The binder covers a patch of the bacterial protein YceD where a helix rich in leucines and acidic residues runs into a largely hydrophobic loop. A second loop and short stretches of strand border the patch. All structures and binding effects described here are predicted by computation, and none comes from an experiment.

Target sequence: MLQPVEIDPRRFCRESRSWEARSDVSAFPRLAHEFTQGELSCRVAGRSDARGGLSLQLTVRGEVELTCQRCLNGMRHEVDIDRVVHLARNESELERLDALPGSDAILVGETLDLVGLLEDEVLLSLPLAAMHAEGECPV

Starting binder sequence: MKEVKKELEEIIEEYKKKLKKYPEFNDELIKALDEFQKDLIDFLKEKLGGKYQKFRREYIEIKEELRKILNEVVKEFKKKKK

The two are predicted to dock like this:
Amino acid sequence: MLQPVEIDPRRFCRESRSWEARSDVSAFPRLAHEFTQGELSCRVAGRSDARGGLSLQLTVRGEVELTCQRCLNGMRHEVDIDRVVHLARNESELERLDALPGSDAILVGETLDLVGLLEDEVLLSLPLAAMHAEGECPV
Amino acid sequence: MKEVKKELEEIIEEYKKKLKKYPEFNDELIKALDEFQKDLIDFLKEKLGGKYQKFRREYIEIKEELRKILNEVVKEFKKKKK
Repeated sequence: MLQPVEIDPRRFCRESRSWEARSDVSAFPRLAHEFTQGELSCRVAGRSDARGGLSLQLTVRGEVELTCQRCLNGMRHEVDIDRVVHLARNESELERLDALPGSDAILVGETLDLVGLLEDEVLLSLPLAAMHAEGECPV
Repeated sequence: MKEVKKELEEIIEEYKKKLKKYPEFNDELIKALDEFQKDLIDFLKEKLGGKYQKFRREYIEIKEELRKILNEVVKEFKKKKK
């Protein structure tokens, strides 16, 4: 099981730090029962802009196996996430940042768990019902 | 918040009704479930504003609950066919 990766999110961004991991899905505490097998390559990169705005680039790539809800056999699913999330210090800033075109924001405190954040993104990307394309169930 | 939670509970009940109404999964139901998922996240983003992250995790929990219900229905359907 992966351990939580706690960072100071604002310092991480100001210093342009990055974090990477390549791990089997069974190593992710919140993903282990969603996938039967697979491997994910993850990256989090801190950014800052000229005005002092801070953001994280979140990247998750990999092929995993879900259970088809129609036939209950395994099905291939490609995880392909590339998102930028802005850091907000309070709810007013969160609302302002979240309203910007093509952007998303999160409220951060003194620490942020990178593994938990990446797990959120993967879980949010999953379909409500995983199914083979029409006619592709093996039986 | 109280109104949002009530609306989410109504949405979950509609999902349960749709699953129990169908003897088989067909592509029309699957399309409706995909649209349901997209509408739900857009709804949460519009309603929640500055508390979006808290409700992102609640949305994840709701998706997990709906998937469990779907699995139970599929298992029961396969038992009936045997």

At the start, the binder's third helix lies along target D120, L123 and L124 and continues past L128 toward Q69 and L72. Its second helix and the preceding loop meet target R70, L128 and M131. Each variant is made from the current lead, the best design so far, and compared with it.

## Variant 1: R57K

R57K leaves predicted affinity about where it was. Binder R57, in the third helix, forms a salt bridge with target D120 but also sits near the like-charged target R30. The lysine holds no steady contact. Losing an attraction and a repulsion together may explain the even result, and the starting design remains the lead.

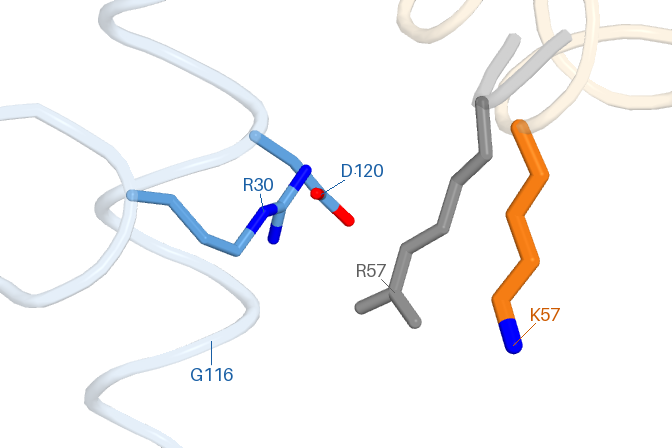
R57K beside target R30 and D120, with the old side chain in gray, the new one in orange and target residues in blue. Here and below, any dashes link polar atoms that lie close in one sampled model; the text follows the consensus of the predictions, so the two can differ.

## Variant 2: R56K

With R56K, predicted affinity is essentially unchanged. In the third helix, binder R56 pairs with target E121 and rests against L124, close to the positive R83. Lysine keeps the salt bridge and the L124 contact, adds contact with D120 and no longer crowds R83. Either basic side chain seems to serve here, and the swap is not kept.

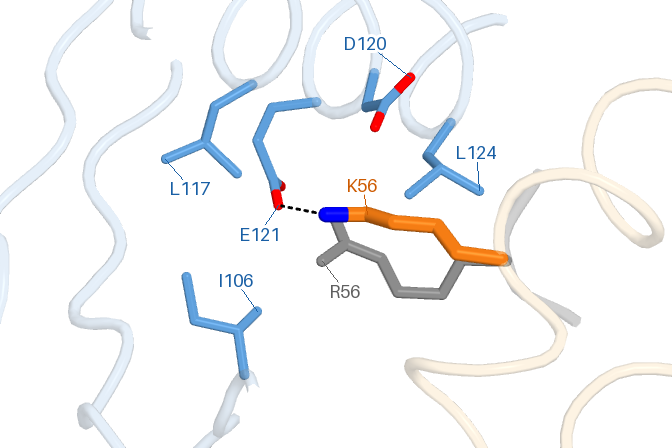
R56K with target D120, E121 and L124.

## Variant 3: L66I

L66I makes no appreciable difference to predicted affinity. Leucine and isoleucine both lie against target L128 from the third helix, so the hydrophobic contact appears to tolerate a change in branching. Farther along, binder L70 loses target Q69 and binder K78 loses its hydrogen bond to the target C71 backbone, at no evident cost. Leucine stays.

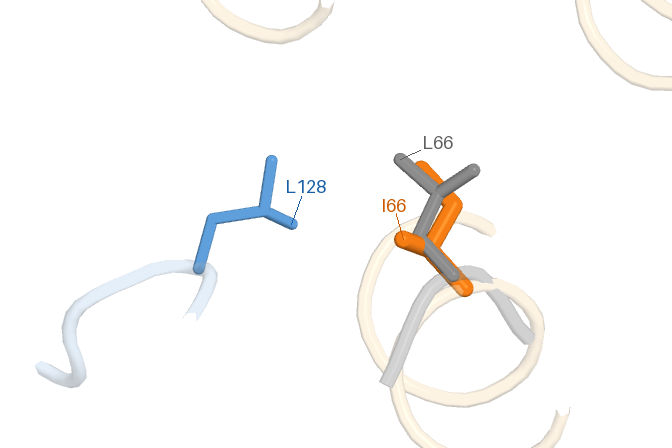
L66I next to target L128.

## Variant 4: R56K + V74I

Predicted affinity holds level with R56K + V74I. Binder K56 makes the same contacts as it did alone. Near the end of the third helix, V74 touches target L72, whereas the larger isoleucine meets Q69, which binder L70 gives up. The extra bulk seems only to redistribute contacts, and neither swap is carried forward.

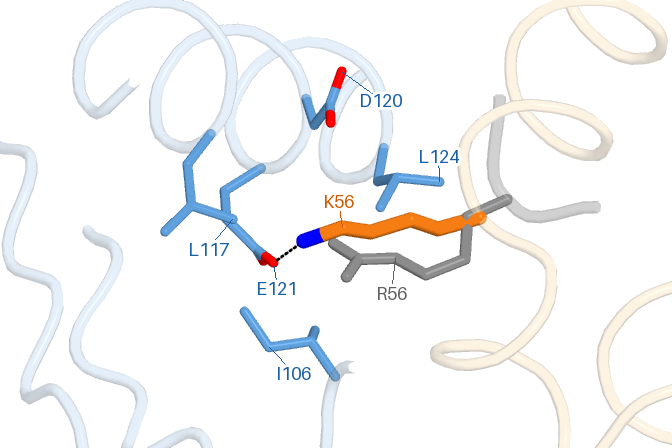
The R56K swap of this pair, with target D120, E121 and L124.

## Variant 5: K51L

K51L has no clear effect on predicted affinity. The position lies in the loop between the binder's second and third helices, and neither side chain engages the target steadily. A hydrophobic residue probably has nothing to bury against in this pose, and the lead keeps its lysine.

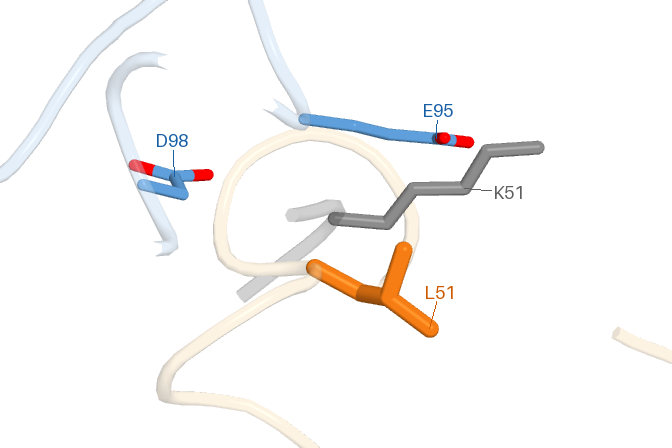
K51L with target E95 and D98, the old binder laid onto the new pose.

## Variant 6: I30M

I30M gives a much higher predicted affinity. From the second helix, binder I30 contacts target R70 and M131. Methionine keeps M131 and exchanges R70 for A129, plausibly because its longer, unbranched chain fits this hydrophobic loop more closely.

The effect spreads across the interface. Binder F25 also reaches target A129, binder K51 meets target D98, and binder Y52 settles against target R83. Binder R56 loses its salt bridge to target E121, and K78 its bond to the target C71 backbone. The gain may therefore reflect a resettling of the whole binder. This variant becomes the current lead.

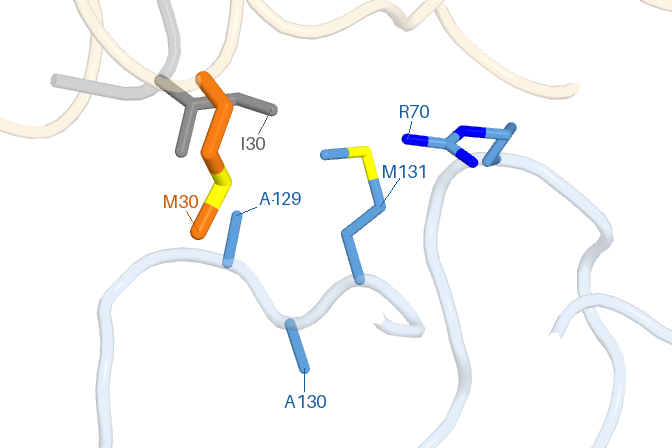
I30M among target R70, A129 and M131.

## Variant 7: K51E

Predicted affinity is lower with K51E. Binder K51 now lies against target D98, while the glutamate loses that contact and sits near target E95. Repulsion from this acidic patch is the likely cause, which fits the earlier tolerance of an uncharged leucine. The swap is dropped.

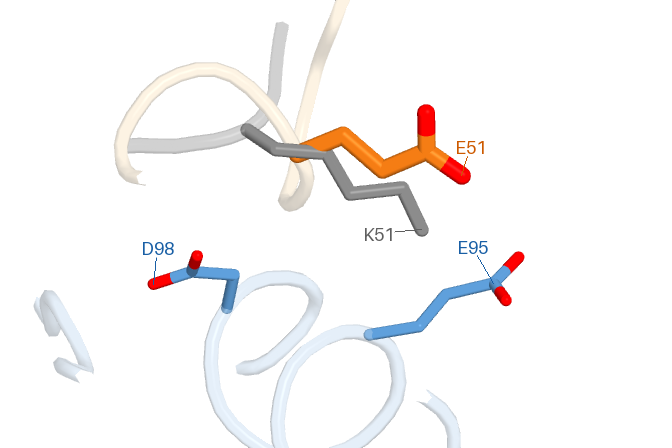
K51E with target E95 and D98.

## Variant 8: N26V

N26V brings a far lower predicted affinity, and the complex cannot be modelled with confidence. Binder N26, in the loop before the second helix, only grazes target M131, so its contacts do not explain the loss. Asparagine can adopt backbone shapes that valine disfavors, and it may help position the neighboring F25. N26 is retained.

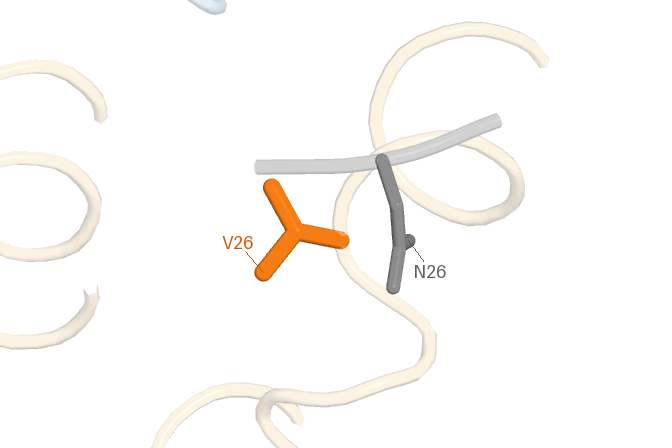
N26V, with no target residue near enough to be drawn.

## Variant 9: N71T

For N71T, predicted affinity is much the same as the lead's. Binder N71, in the third helix, brushes target Q69, and threonine makes no lasting contact. So marginal an interaction apparently contributes little, and the lead is unchanged.

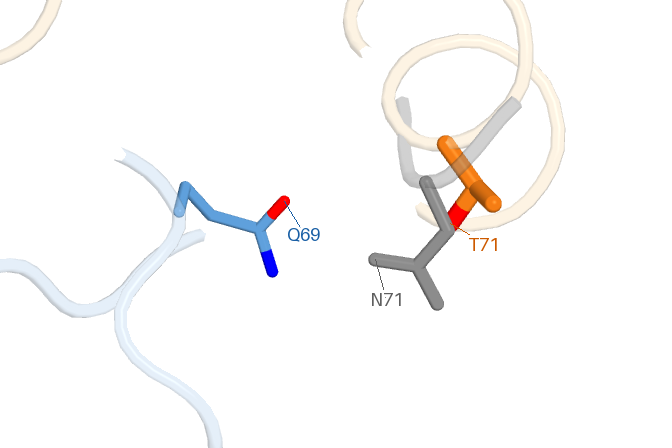
N71T near target Q69.

## Variant 10: F25E + I60M

The pair F25E + I60M makes predicted affinity far lower and leaves the binder's placement uncertain. In the lead, binder F25 nestles among target Q69, R70, A129 and M131, while I60 in the third helix covers target D120, L123 and L124. Glutamate replaces a ring with a charge at the first site, and methionine replaces a compact side chain with a flexible one at the second. Either could be responsible, and both are discarded.

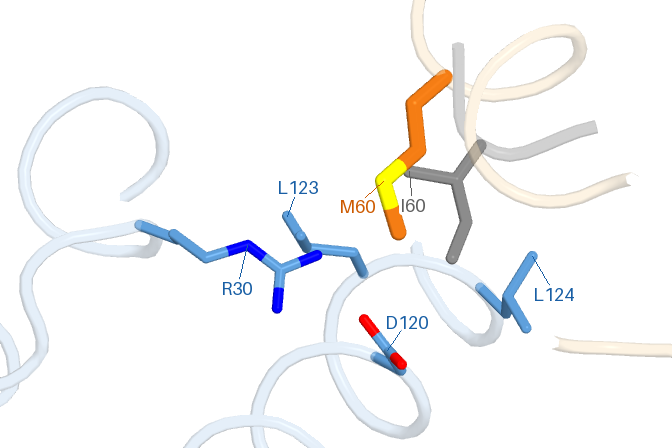
The I60M swap of this pair, with target D120, L123 and L124.

## Variant 11: F36S

With F36S, predicted affinity is much lower, and no reliable complex emerges. Binder F36, in the second helix, has only a glancing contact with target L128 in the current lead, which seems too little to account for the drop. The ring may instead support the binder's hydrophobic core, where a small polar serine would leave a cavity. Phenylalanine stays.

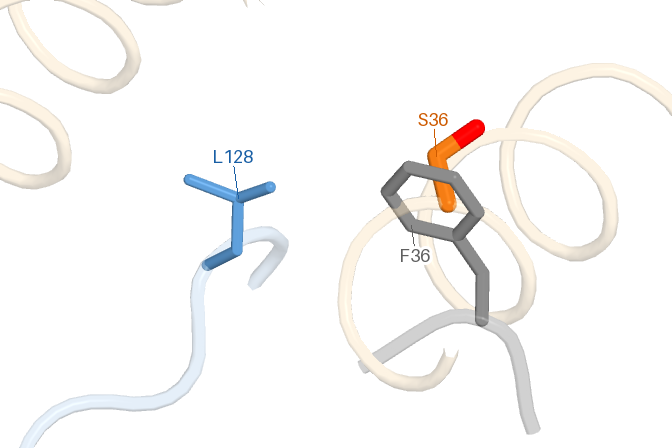
F36S beside target L128.

## Variant 12: L33K + K63L

L33K + K63L also ends with far lower predicted affinity and no dependable binding geometry. Binder L33, in the second helix, rests on target L128. Binder K63, in the third, donates hydrogen bonds to the backbone of target L123, L124 and L126, where the target helix ends and exposes its carbonyl oxygens. Leucine cannot make those bonds, and lysine at position 33 brings charge to a hydrophobic contact. Their separate costs are unknown, and neither swap is kept.

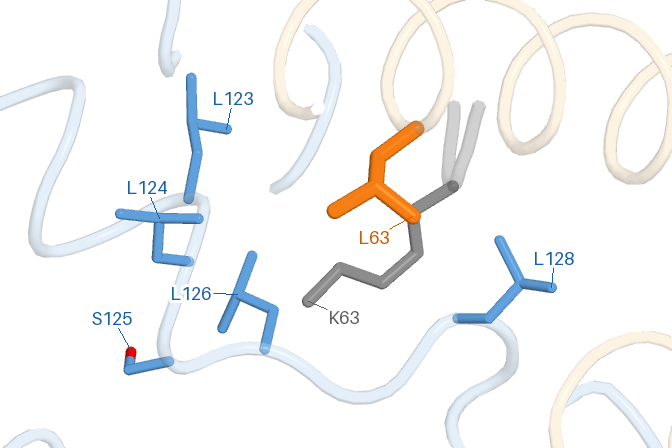
The K63L swap of this pair, with target L123, L124, L126 and L128.

## Variant 13: R57K

Made on the lead that carries I30M, R57K yields a higher predicted affinity. Here neither arginine nor lysine has a steady target partner, so the contacts offer no explanation. Binder R57 has already lost its salt bridge to target D120, which may leave the swap less to give up than it had in the starting design. The current lead now carries I30M + R57K.

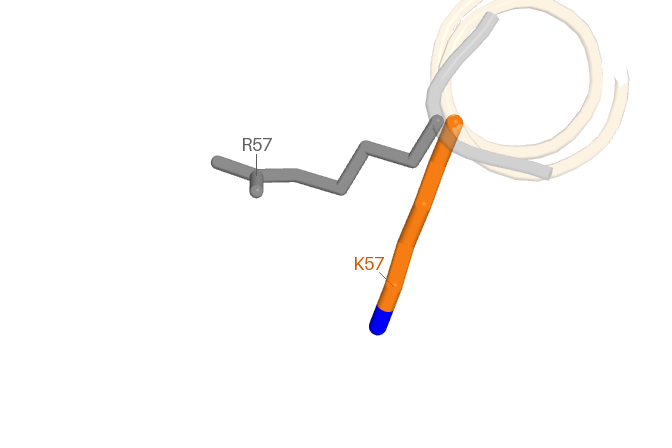
R57K, with no target residue within drawing distance.

## Variant 14: G49K

Predicted affinity is far lower after G49K. Neither residue holds onto the target from this spot in the loop before the third helix, but contacts shift elsewhere. Binder F25 loses target A129, and binder Y52 loses both its hydrogen bond and its packing with target R83. New contacts, from binder F36, Q53 and K54 to target L128, D104 and E91 respectively, do not compensate. Replacing a flexible glycine may alter how the helices sit on the target. The lead stands.

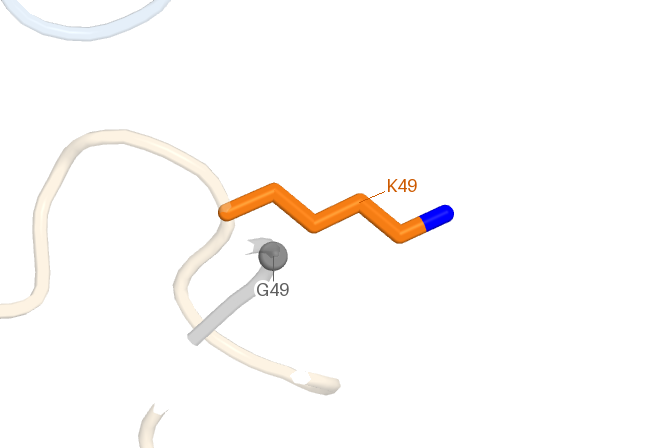
G49K, with no target residue close enough to appear.

## Variant 15: F25L

F25L results in a much lower predicted affinity. Where the binder's phenylalanine spans target Q69, R70, A129 and M131, leucine just skims R70. Binder M30 and L70 pick up target Q69, but M30 loses A129, L33 loses L128, and Y52 loses its hydrogen bond to R83.

Hydrophobicity alone is evidently insufficient, and the broad ring seems necessary to bridge the two target loops. That also makes F25E a plausible contributor to the earlier loss, without clearing I60M. F25 is kept.

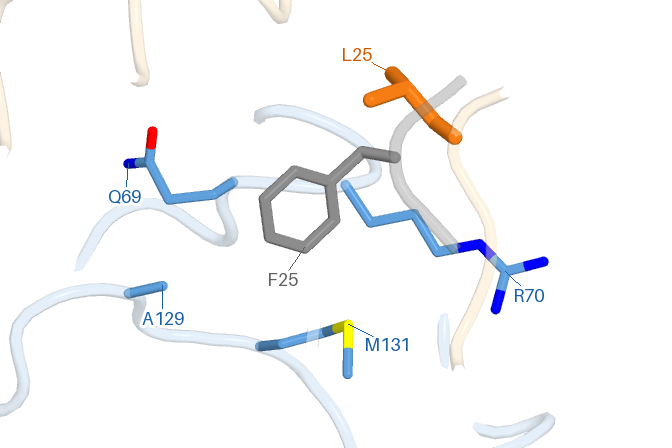
F25L among target Q69, R70, A129 and M131.

## Variant 16: G49K + E64M

Together, G49K + E64M give a higher predicted affinity. Binder K49 still has no steady target contact. In the third helix, E64 had none either, but methionine reaches target L123. Binder Y52 gains target A105 while losing V85, binder K63 gains the L124 contact that Y59 gives up, and binder L70 regains target Q69.

Since G49K alone was strongly unfavorable on the same lead, the improvement points to E64M. It probably helps by covering a leucine and removing a negative charge from the vicinity of target E34. E64M is not tested alone, so whether K49 helps or hinders beside it is unknown. Both swaps join the current lead.

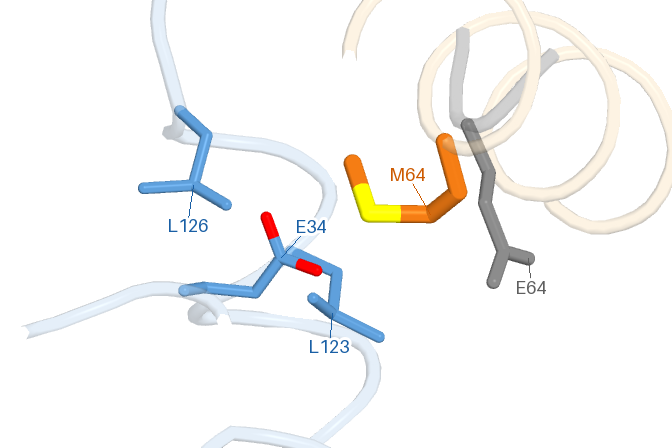
The E64M swap of this pair, with target E34, L123 and L126.

## Variant 17: K45R

K45R leaves predicted affinity practically unaltered. Neither side chain makes steady contact with the target from this part of the second helix, and the charge is conserved. The swap is not taken up.

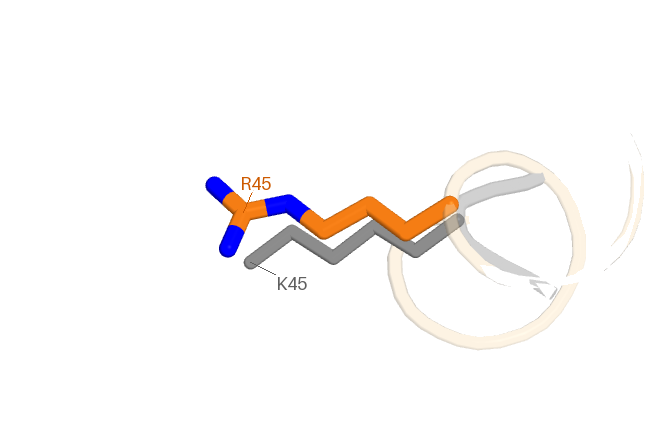
K45R, with no target residue in range to be shown.

## The resulting design and its target

The best design is variant 16, which carries I30M + G49K + R57K + E64M. Its predicted affinity is much higher than that of the starting design, and its interface is modelled with confidence.

Final binder sequence: MKEVKKELEEIIEEYKKKLKKYPEFNDELMKALDEFQKDLIDFLKEKLKGKYQKFRKEYIEIKMELRKILNEVVKEFKKKKK

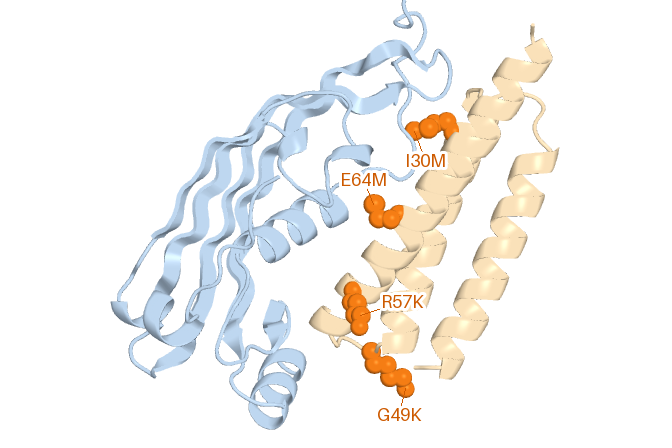
The whole final complex, with the target in pale blue, the binder in pale orange and the side chains that differ from the start as orange spheres.

The predictions favor close hydrophobic coverage of the target's loop and helix. The strongest evidence is for phenylalanine at binder position 25 and methionine at 30, both against target A129 and M131. Binder L33 and L66 flank target L128, while I60 and M64 cover target L123. Isoleucine serves equally at 66, and the case for methionine at 64 holds only in the presence of K49.

Polar contacts surround this center in the model. Binder K63 caps the target helix, Q37 bonds to the target L128 backbone, and R67 pairs with target E34. Binder Y52 bonds to target R83 and lies along D104 to I106. None of these is tested by a single swap. Position 56, facing target D120 and E121, accepts either arginine or lysine in the starting design, while position 57 favors lysine once M30 is present.

The predictions argue against a leucine in place of F25, an acid at binder position 51 near target E95 and D98, and the pairs F25E + I60M and L33K + K63L. They also favor keeping binder N26 and F36, and avoiding G49K without E64M, since residues with little or no target contact may still hold the binding surface in shape.